# A minibinder against a Nannocystis SpoIIE family phosphatase

An exposed β-strand poses a twofold chemical problem: its backbone needs hydrogen-bonding partners, while the side chains around it need a complementary surface. The site studied here, on a SpoIIE family protein phosphatase from Nannocystis, combined such strands with a largely nonpolar face and a partly charged rim.

The target sequence, possibly a single domain, was: MVSDSLVHPRRPLALACALEGAQDRAGVFPLASGATLVVADGAGGSGGGAAAAEAVIAAVAASLRLPDGTGWAELLLRVDRELPLGEATAVVLRVDGERIFGASVGDSGALLFDAAGRCVDLTAGQPRKPLLGSRCASPVAFSGSLGDATLLLATDGLLKYARLEAIAEVVTGQDLAAIPARLLDLVRLRSGALPDDVAIVVARRVAG

The 66-residue starting binder was: MKGWELVERLRFKVDDVEGVASIYRNPARSKGVVAIRLNWFEPGEEPPEPRKITSPAALRKALSLA

Structure prediction before any mutation:
Amino acid sequence: MVSDSLVHPRRPLALACALEGAQDRAGVFPLASGATLVVADGAGGSGGGAAAAEAVIAAVAASLRLPDGTGWAELLLRVDRELPLGEATAVVLRVDGERIFGASVGDSGALLFDAAGRCVDLTAGQPRKPLLGSRCASPVAFSGSLGDATLLLATDGLLKYARLEAIAEVVTGQDLAAIPARLLDLVRLRSGALPDDVAIVVARRVAG
Amino acid sequence: MKGWELVERLRFKVDDVEGVASIYRNPARSKGVVAIRLNWFEPGEEPPEPRKITSPAALRKALSLA
């Protein structure tokens, strides 16, 4: 008898998100055996950063089922050329059954954590600049496997202000819904404010 | 999900696969915090609480965080 778990990749997907501030954006877009996920960190005054981040989300929403990381990288190149205002990072990926594939520009990240808290940074090869909107972006494609890992997409408001070890302790918690708020607490100042805008998406397959 | 309230359950269909997005909020948390559960169903299988039919456009709008 062969196990059907890998043949039927539609186990429920639990997600939790946090979005704080004006210029970061995130999106969760359900598909047949997973979802397309995106975070974007906008940069630029007079509303330019917000507009840039919104344009990233809109572009992803218009092309949800790209078949590989190269397709996502090509989408990001088009966004780079077409942004009228502002700049943005982006991390976009599709969870398709057990597979993850996507692309990124900038210093936002996609990370996988196993149950022991060991981390694979899917976006480790990306340069911090140039950003989308510069007309010089070089998107980096990536792939991975979700399995039973916890997937984290986050902008630099989390990743530059919290230690990876502390992030790992939070993201391996059993209560996925609580994870984004606990991640925000890692970076929250004593005043209660955040030092930067933050977008967070966490995802994990769960038992049906 | 202690403290979380189901605020919306949206049916969707992609490539002839039916699913439900269940959206939860926690009154103790800021508006920017949301939990989501995606479930998929086999042909002929009825979702546990079949309530709403959502267009693909409305679903995308509901799940875009800004």

The binder's third strand paired with the target between L13 and L19, while its helix and tail lay along target A26 to P30. Each step introduced mutations into the working design, the best binder found up to that point, and was judged against it. All structures and binding effects were computed, so however reasonable they seem, they remain unmeasured predictions.

## The pairing strand and flanking loops

The first step, V34->W/W40->S, made the modelled interaction far weaker. Binder V34 had paired with target C17, while W40 had nestled among target R10 to L13, A32 and G34, hydrogen-bonding to the backbone of L31 and A32. The mutant could not be placed reliably. Serine presumably left the tryptophan's niche empty, although crowding at position 34 may also have contributed.

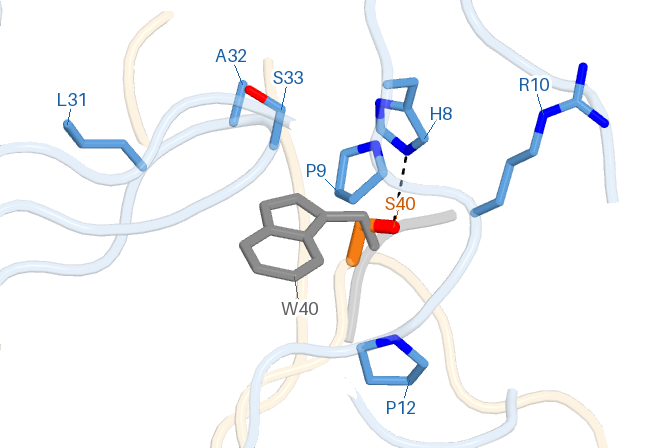
W40->S near target R10, P12, L31 and A32, with the old side chain gray, the new one orange and target residues blue. These views use one predicted model apiece and draw its polar contacts as dashes; a bond that most other predictions lack is treated as absent in the text.

S30->E/S64->I left predicted affinity about the same. Binder S30 had hydrogen-bonded to target E20; glutamate instead brought a like charge near E20 but formed a salt bridge with target R188. Isoleucine settled against target F29 and I57, which serine had only grazed, while binder L63 lost its backbone bond to target V28. Gains and losses may have cancelled, and neither mutation was kept.

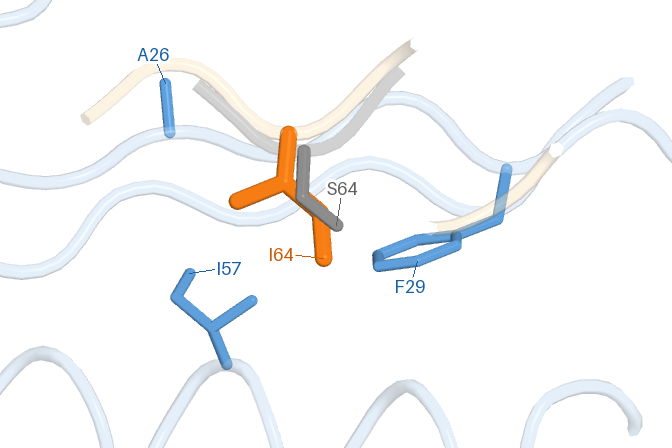
S64->I beside target A26, F29 and I57.

With R29->Y/P56->Q, the binder outperformed the starting sequence in silico and became the working design. Tyrosine rested on target A181, as arginine had, and position 56 made no steady contact in either form. Binder R60 newly touched target A61 and hydrogen-bonded to its backbone. An uncharged ring may suit the alanine surface, or glutamine may have adjusted the binder's helix; the effects were not separated.

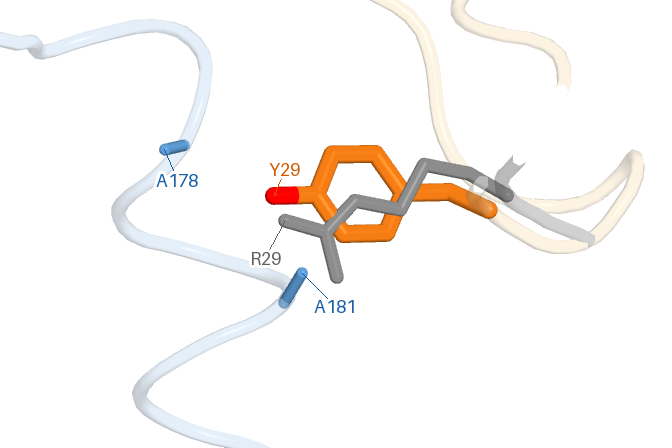
R29->Y beside target A178 and A181.

## The helix and tail

R60->M/S64->N produced no appreciable change in the modelled interaction. Methionine gave up the bond to target A61 and lay along G27 to F29, while asparagine only brushed target L19. Binder Q56 reached target F29 and L64, but binder L63 and L65 lost their backbone bonds to the target. New nonpolar contact apparently offset the lost pairing, and the working design stood.

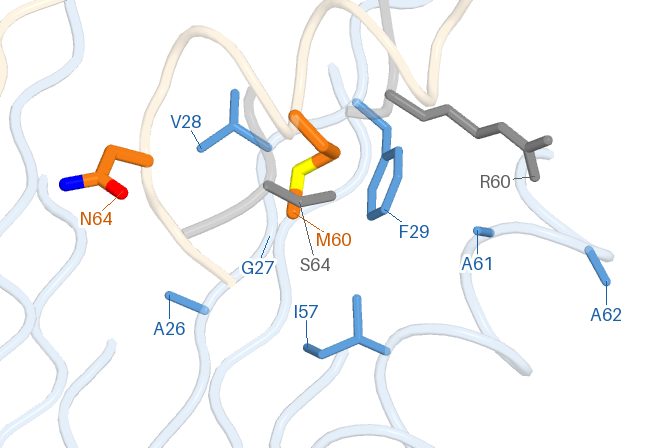
R60->M/S64->N near target A26 to F29, I57 and A61.

The next step, A35->F/A66->R, was expected to enhance affinity and was carried forward. Binder A35 had touched only target A177, whereas phenylalanine spanned A14, L15, A16, L176 and A177, plausibly burying a hydrophobic patch between strand and helix. At the tail, arginine formed a salt bridge with target E54, despite lying against the like-charged R25. Binder R37 also regained a hydrogen bond to the target A207 backbone. Either mutation, or both, could account for the gain.

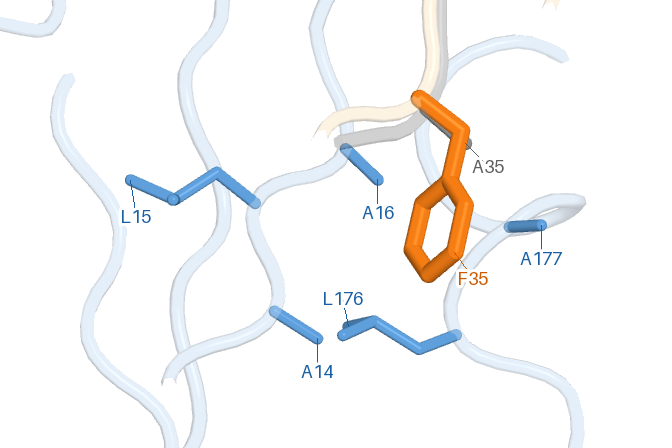
A35->F among target A14, L15, A16, L176 and A177.

## Along the third strand

F35->Y/W40->E underperformed badly in silico. No trustworthy complex emerged, so only the original contacts could guide interpretation. Tyrosine added a hydroxyl at a nonpolar patch, and glutamate replaced the broad indole ring of binder W40 with a charge. Neighbouring target arginines evidently did not make this combination acceptable.

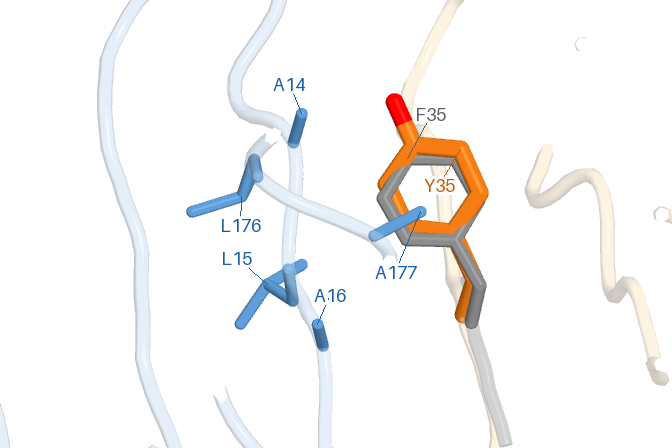
F35->Y near target A14 to A16, L176 and A177.

Y29->I/L38->Q was expected to reduce affinity sharply, and left the binder's position uncertain. Binder L38 had paired with the target L13 backbone and tucked its side chain among L13, L15 and P30. A polar amide would probably be costly to bury there, though the ring beside target A181 was removed too.

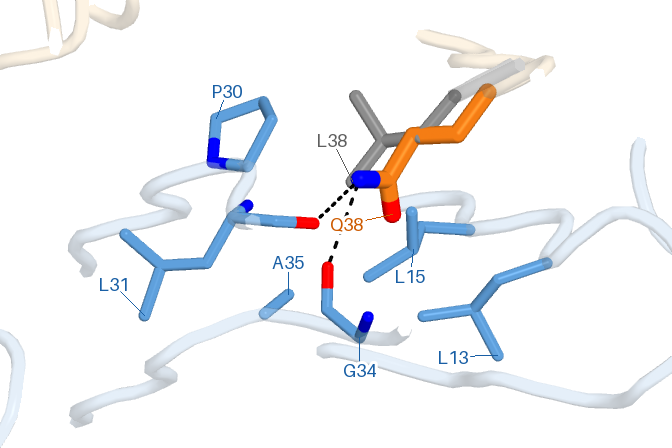
L38->Q near target L13, L15 and P30.

The modelled interaction also became much weaker with V14->I/L38->Y, again without a dependable binding mode. Binder V14 had touched target L31 and A32, and isoleucine was a modest enlargement. Tyrosine seemed the likelier cause, since its rigid ring may not fit a recess occupied by leucine.

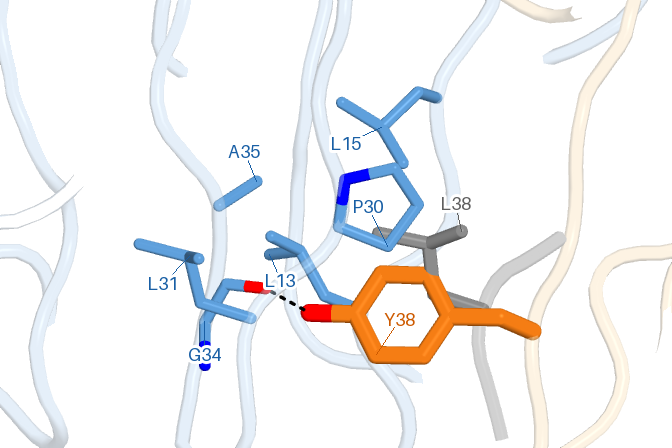
L38->Y near target L13, L15, P30 and L31.

G32->L/V33->M underperformed the working design in silico. Leucine retained the backbone bond to target L19 and added side-chain contact, while methionine reached target A18, A181 and L184, where valine had only skimmed C17 and A18. Binder S30, however, lost its bond to target E20. The added contact brought no net benefit, perhaps because the binder's loop needed glycine's conformational freedom.

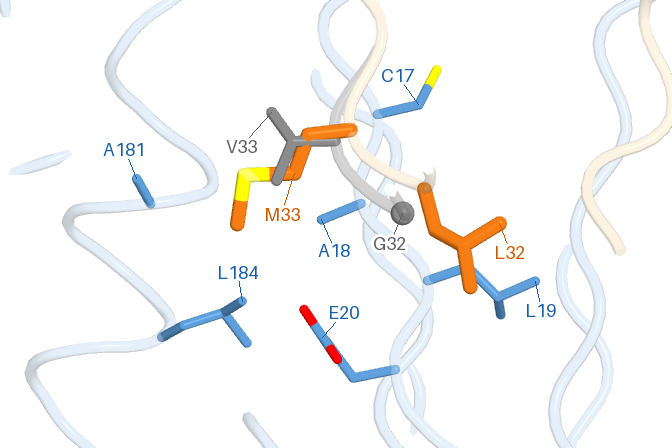
G32->L/V33->M near target A18, L19, E20, A181 and L184.

For R37->A/L38->V, the expected reduction in affinity was large. Alanine lost the hydrogen bond to target A207. Valine kept contact with target P30 but lost L13 and L15, along with the backbone pairing to L13. Binder V14 and V17 also lost target contacts, suggesting that shortening these side chains loosened the whole end of the interface.

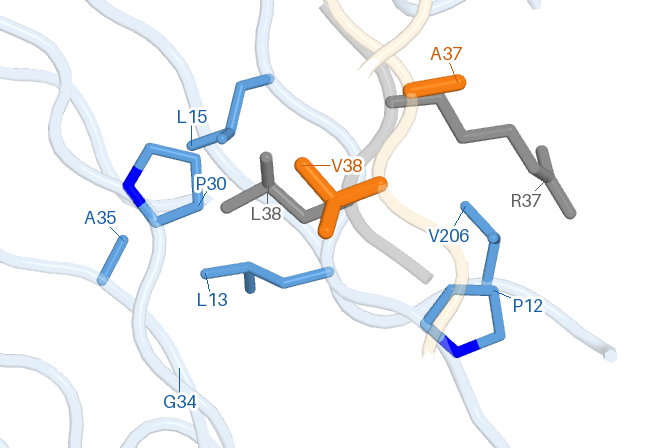
R37->A/L38->V near target L13, L15, P30 and V206.

L38->Y/L65->Y weakened the modelled interaction greatly and yielded no credible arrangement of the chains. Binder L65 had lain against target C17, L19 and A26, pairing with the A26 backbone. Both leucine sites may have been too tight for tyrosine, although the recurrence of L38->Y meant that little could be concluded about position 65.

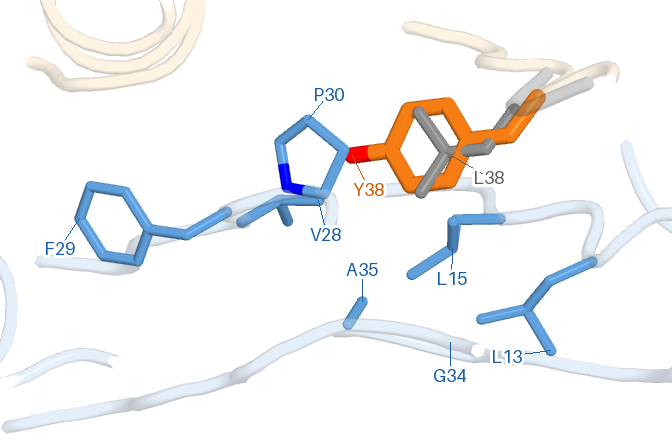
L38->Y near target L13, L15, V28 and P30.

In silico, F35->M/L38->V underperformed by a wide margin. Methionine touched only target A16 and A177, leaving much of the phenylalanine's patch uncovered. Valine preserved the backbone bond this time, but again lost side-chain contact with target L13. Hydrophobic character alone thus appeared insufficient without suitable shape and reach.

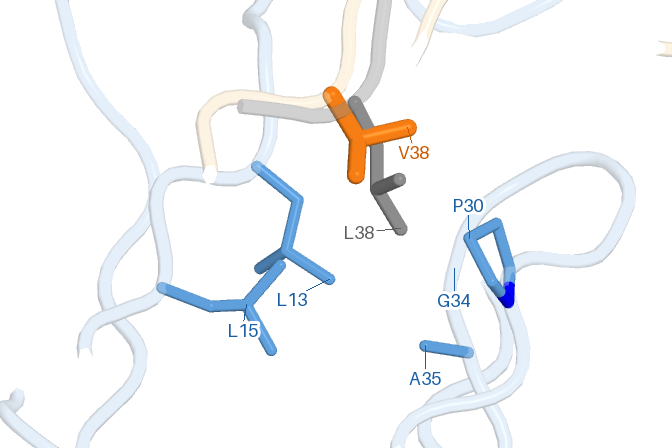
L38->V near target L13, L15 and P30.

A steep fall in affinity was expected from R37->L/W40->I, for which no reliable complex was obtained. Neither new side chain could donate the hydrogen bonds that binder R37 and W40 had offered to the target backbone. Isoleucine also lacked tryptophan's broad, flat surface, so lost shape and lost polarity were both plausible causes.

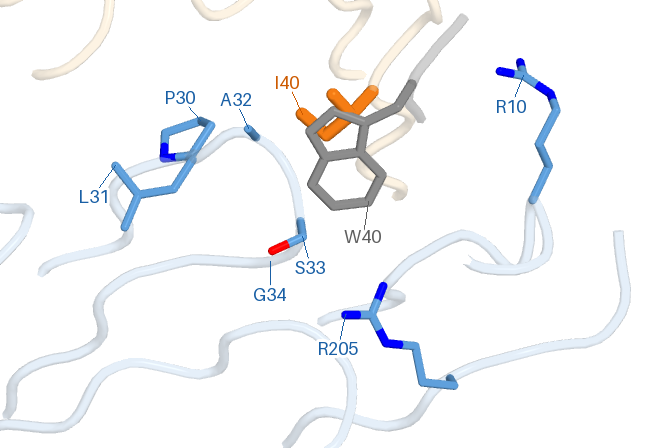
W40->I near target R10, L31, A32 and G34.

## Around the target's P30 and E20

F12->M/S30->L made the modelled interaction much weaker. Methionine still met target P30, but leucine merely grazed target E20 and could not replace serine's hydrogen bond. Binder F35 lost target L176, and W40 shifted from target R10 and R11 towards L31 and S33. The binder may have been reseated, though the contacts did not fully explain so large an effect.

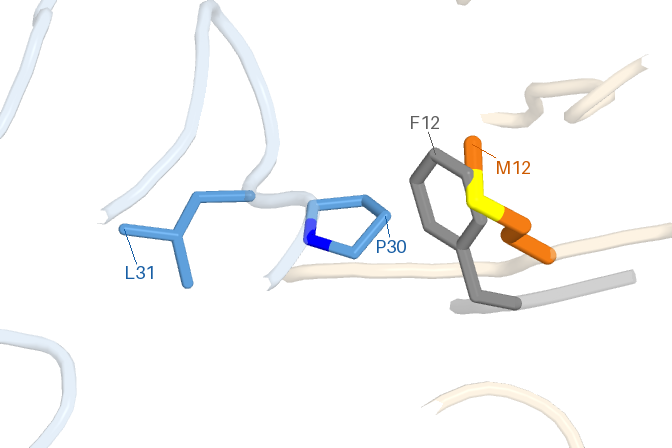
F12->M beside target P30 and L31.

Y29->K/L65->M was expected to reduce affinity. Lysine scarcely reached target A181, and methionine kept C17, A26 and the backbone bond but lost target L19. Binder L63 also parted from target F29. Both flexible replacements seemed to cover their nonpolar surfaces less well.

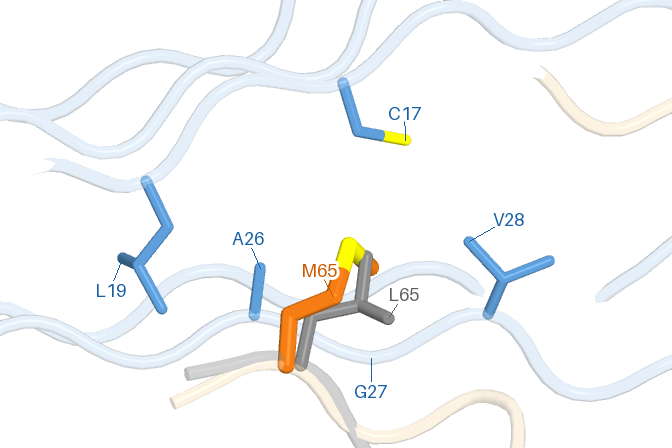
L65->M near target C17, L19 and A26.

After V14->Y/L63->F, performance in silico was essentially unchanged. Tyrosine retained target L31 and A32, and added both contact and a backbone hydrogen bond with P30. Phenylalanine reproduced leucine's contacts with target V28 to P30, while binder I36, L59 and L65 each lost a contact. The rings were apparently accommodated without net benefit, and were not adopted.

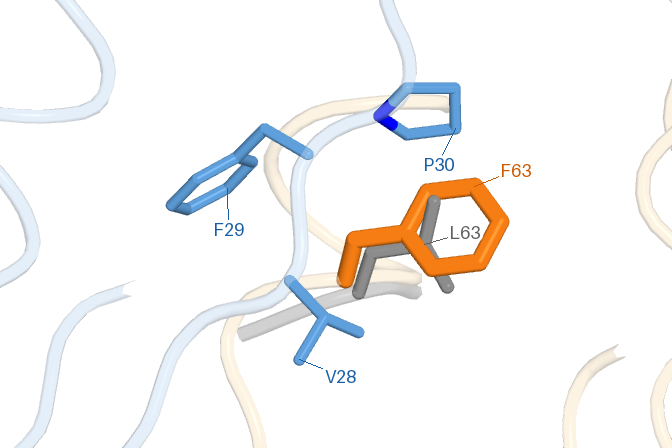
L63->F beside target V28, F29 and P30.

G32->I/R37->Q underperformed heavily in silico. Isoleucine kept the backbone bond to target L19 without adding side-chain contact. Glutamine lost the bond to target A207 and only brushed L13, and binder W40, R60 and L63 also shed contacts. A branched residue may have strained the loop, while glutamine may have been too short to replace arginine.

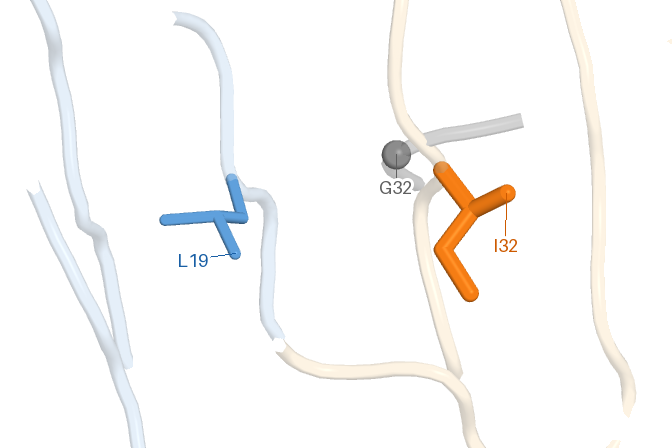
G32->I beside target L19.

## What the target asks of a binder

The best design carried R29->Y/P56->Q and A35->F/A66->R. It far outperformed the starting binder in silico, and its interface was predicted with confidence.

Its sequence was: MKGWELVERLRFKVDDVEGVASIYRNPAYSKGVVFIRLNWFEPGEEPPEPRKITSQAALRKALSLR

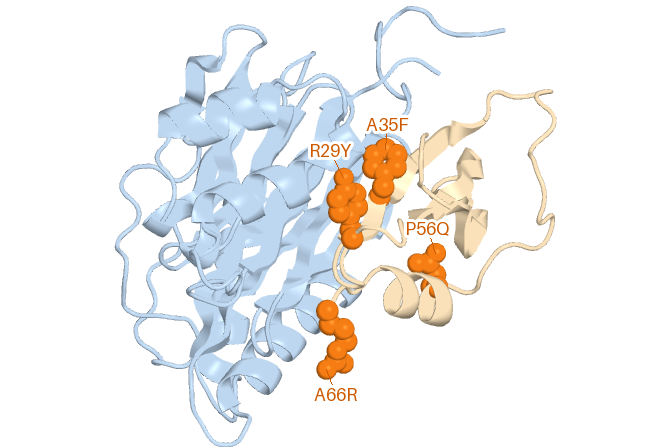
The final complex, with the target pale blue, the binder pale orange and side chains differing from the start as orange spheres.

The predictions favored backbone pairing from binder positions 32, 34, 36 and 38 to target L19, C17, L15 and L13, supported by positions 63 and 65 along target V28 and A26. On this frame, they favored leucine at 38 among target L13, L15 and P30, tryptophan at 40 in the loop niche by L31 and A32, and phenylalanine at 35 over A14 to A16, L176 and A177. At the margins, the preferred binder residues were Y29 against target A181, S30 bonding to E20, a flexible G32, R37 reaching the A207 backbone, L65 against C17 and L19, and R66 near E54.

The predictions argued most strongly against smaller, aromatic or polar replacements for binder L38 and against removing W40. Replacing G32 or R37 also consistently accompanied weaker modelled binding, whereas positions 14, 60, 63 and 64 appeared more tolerant. Because mutations always came in pairs, each single-residue preference remained an inference, but the models generally favored a close fit over simply adding contacts.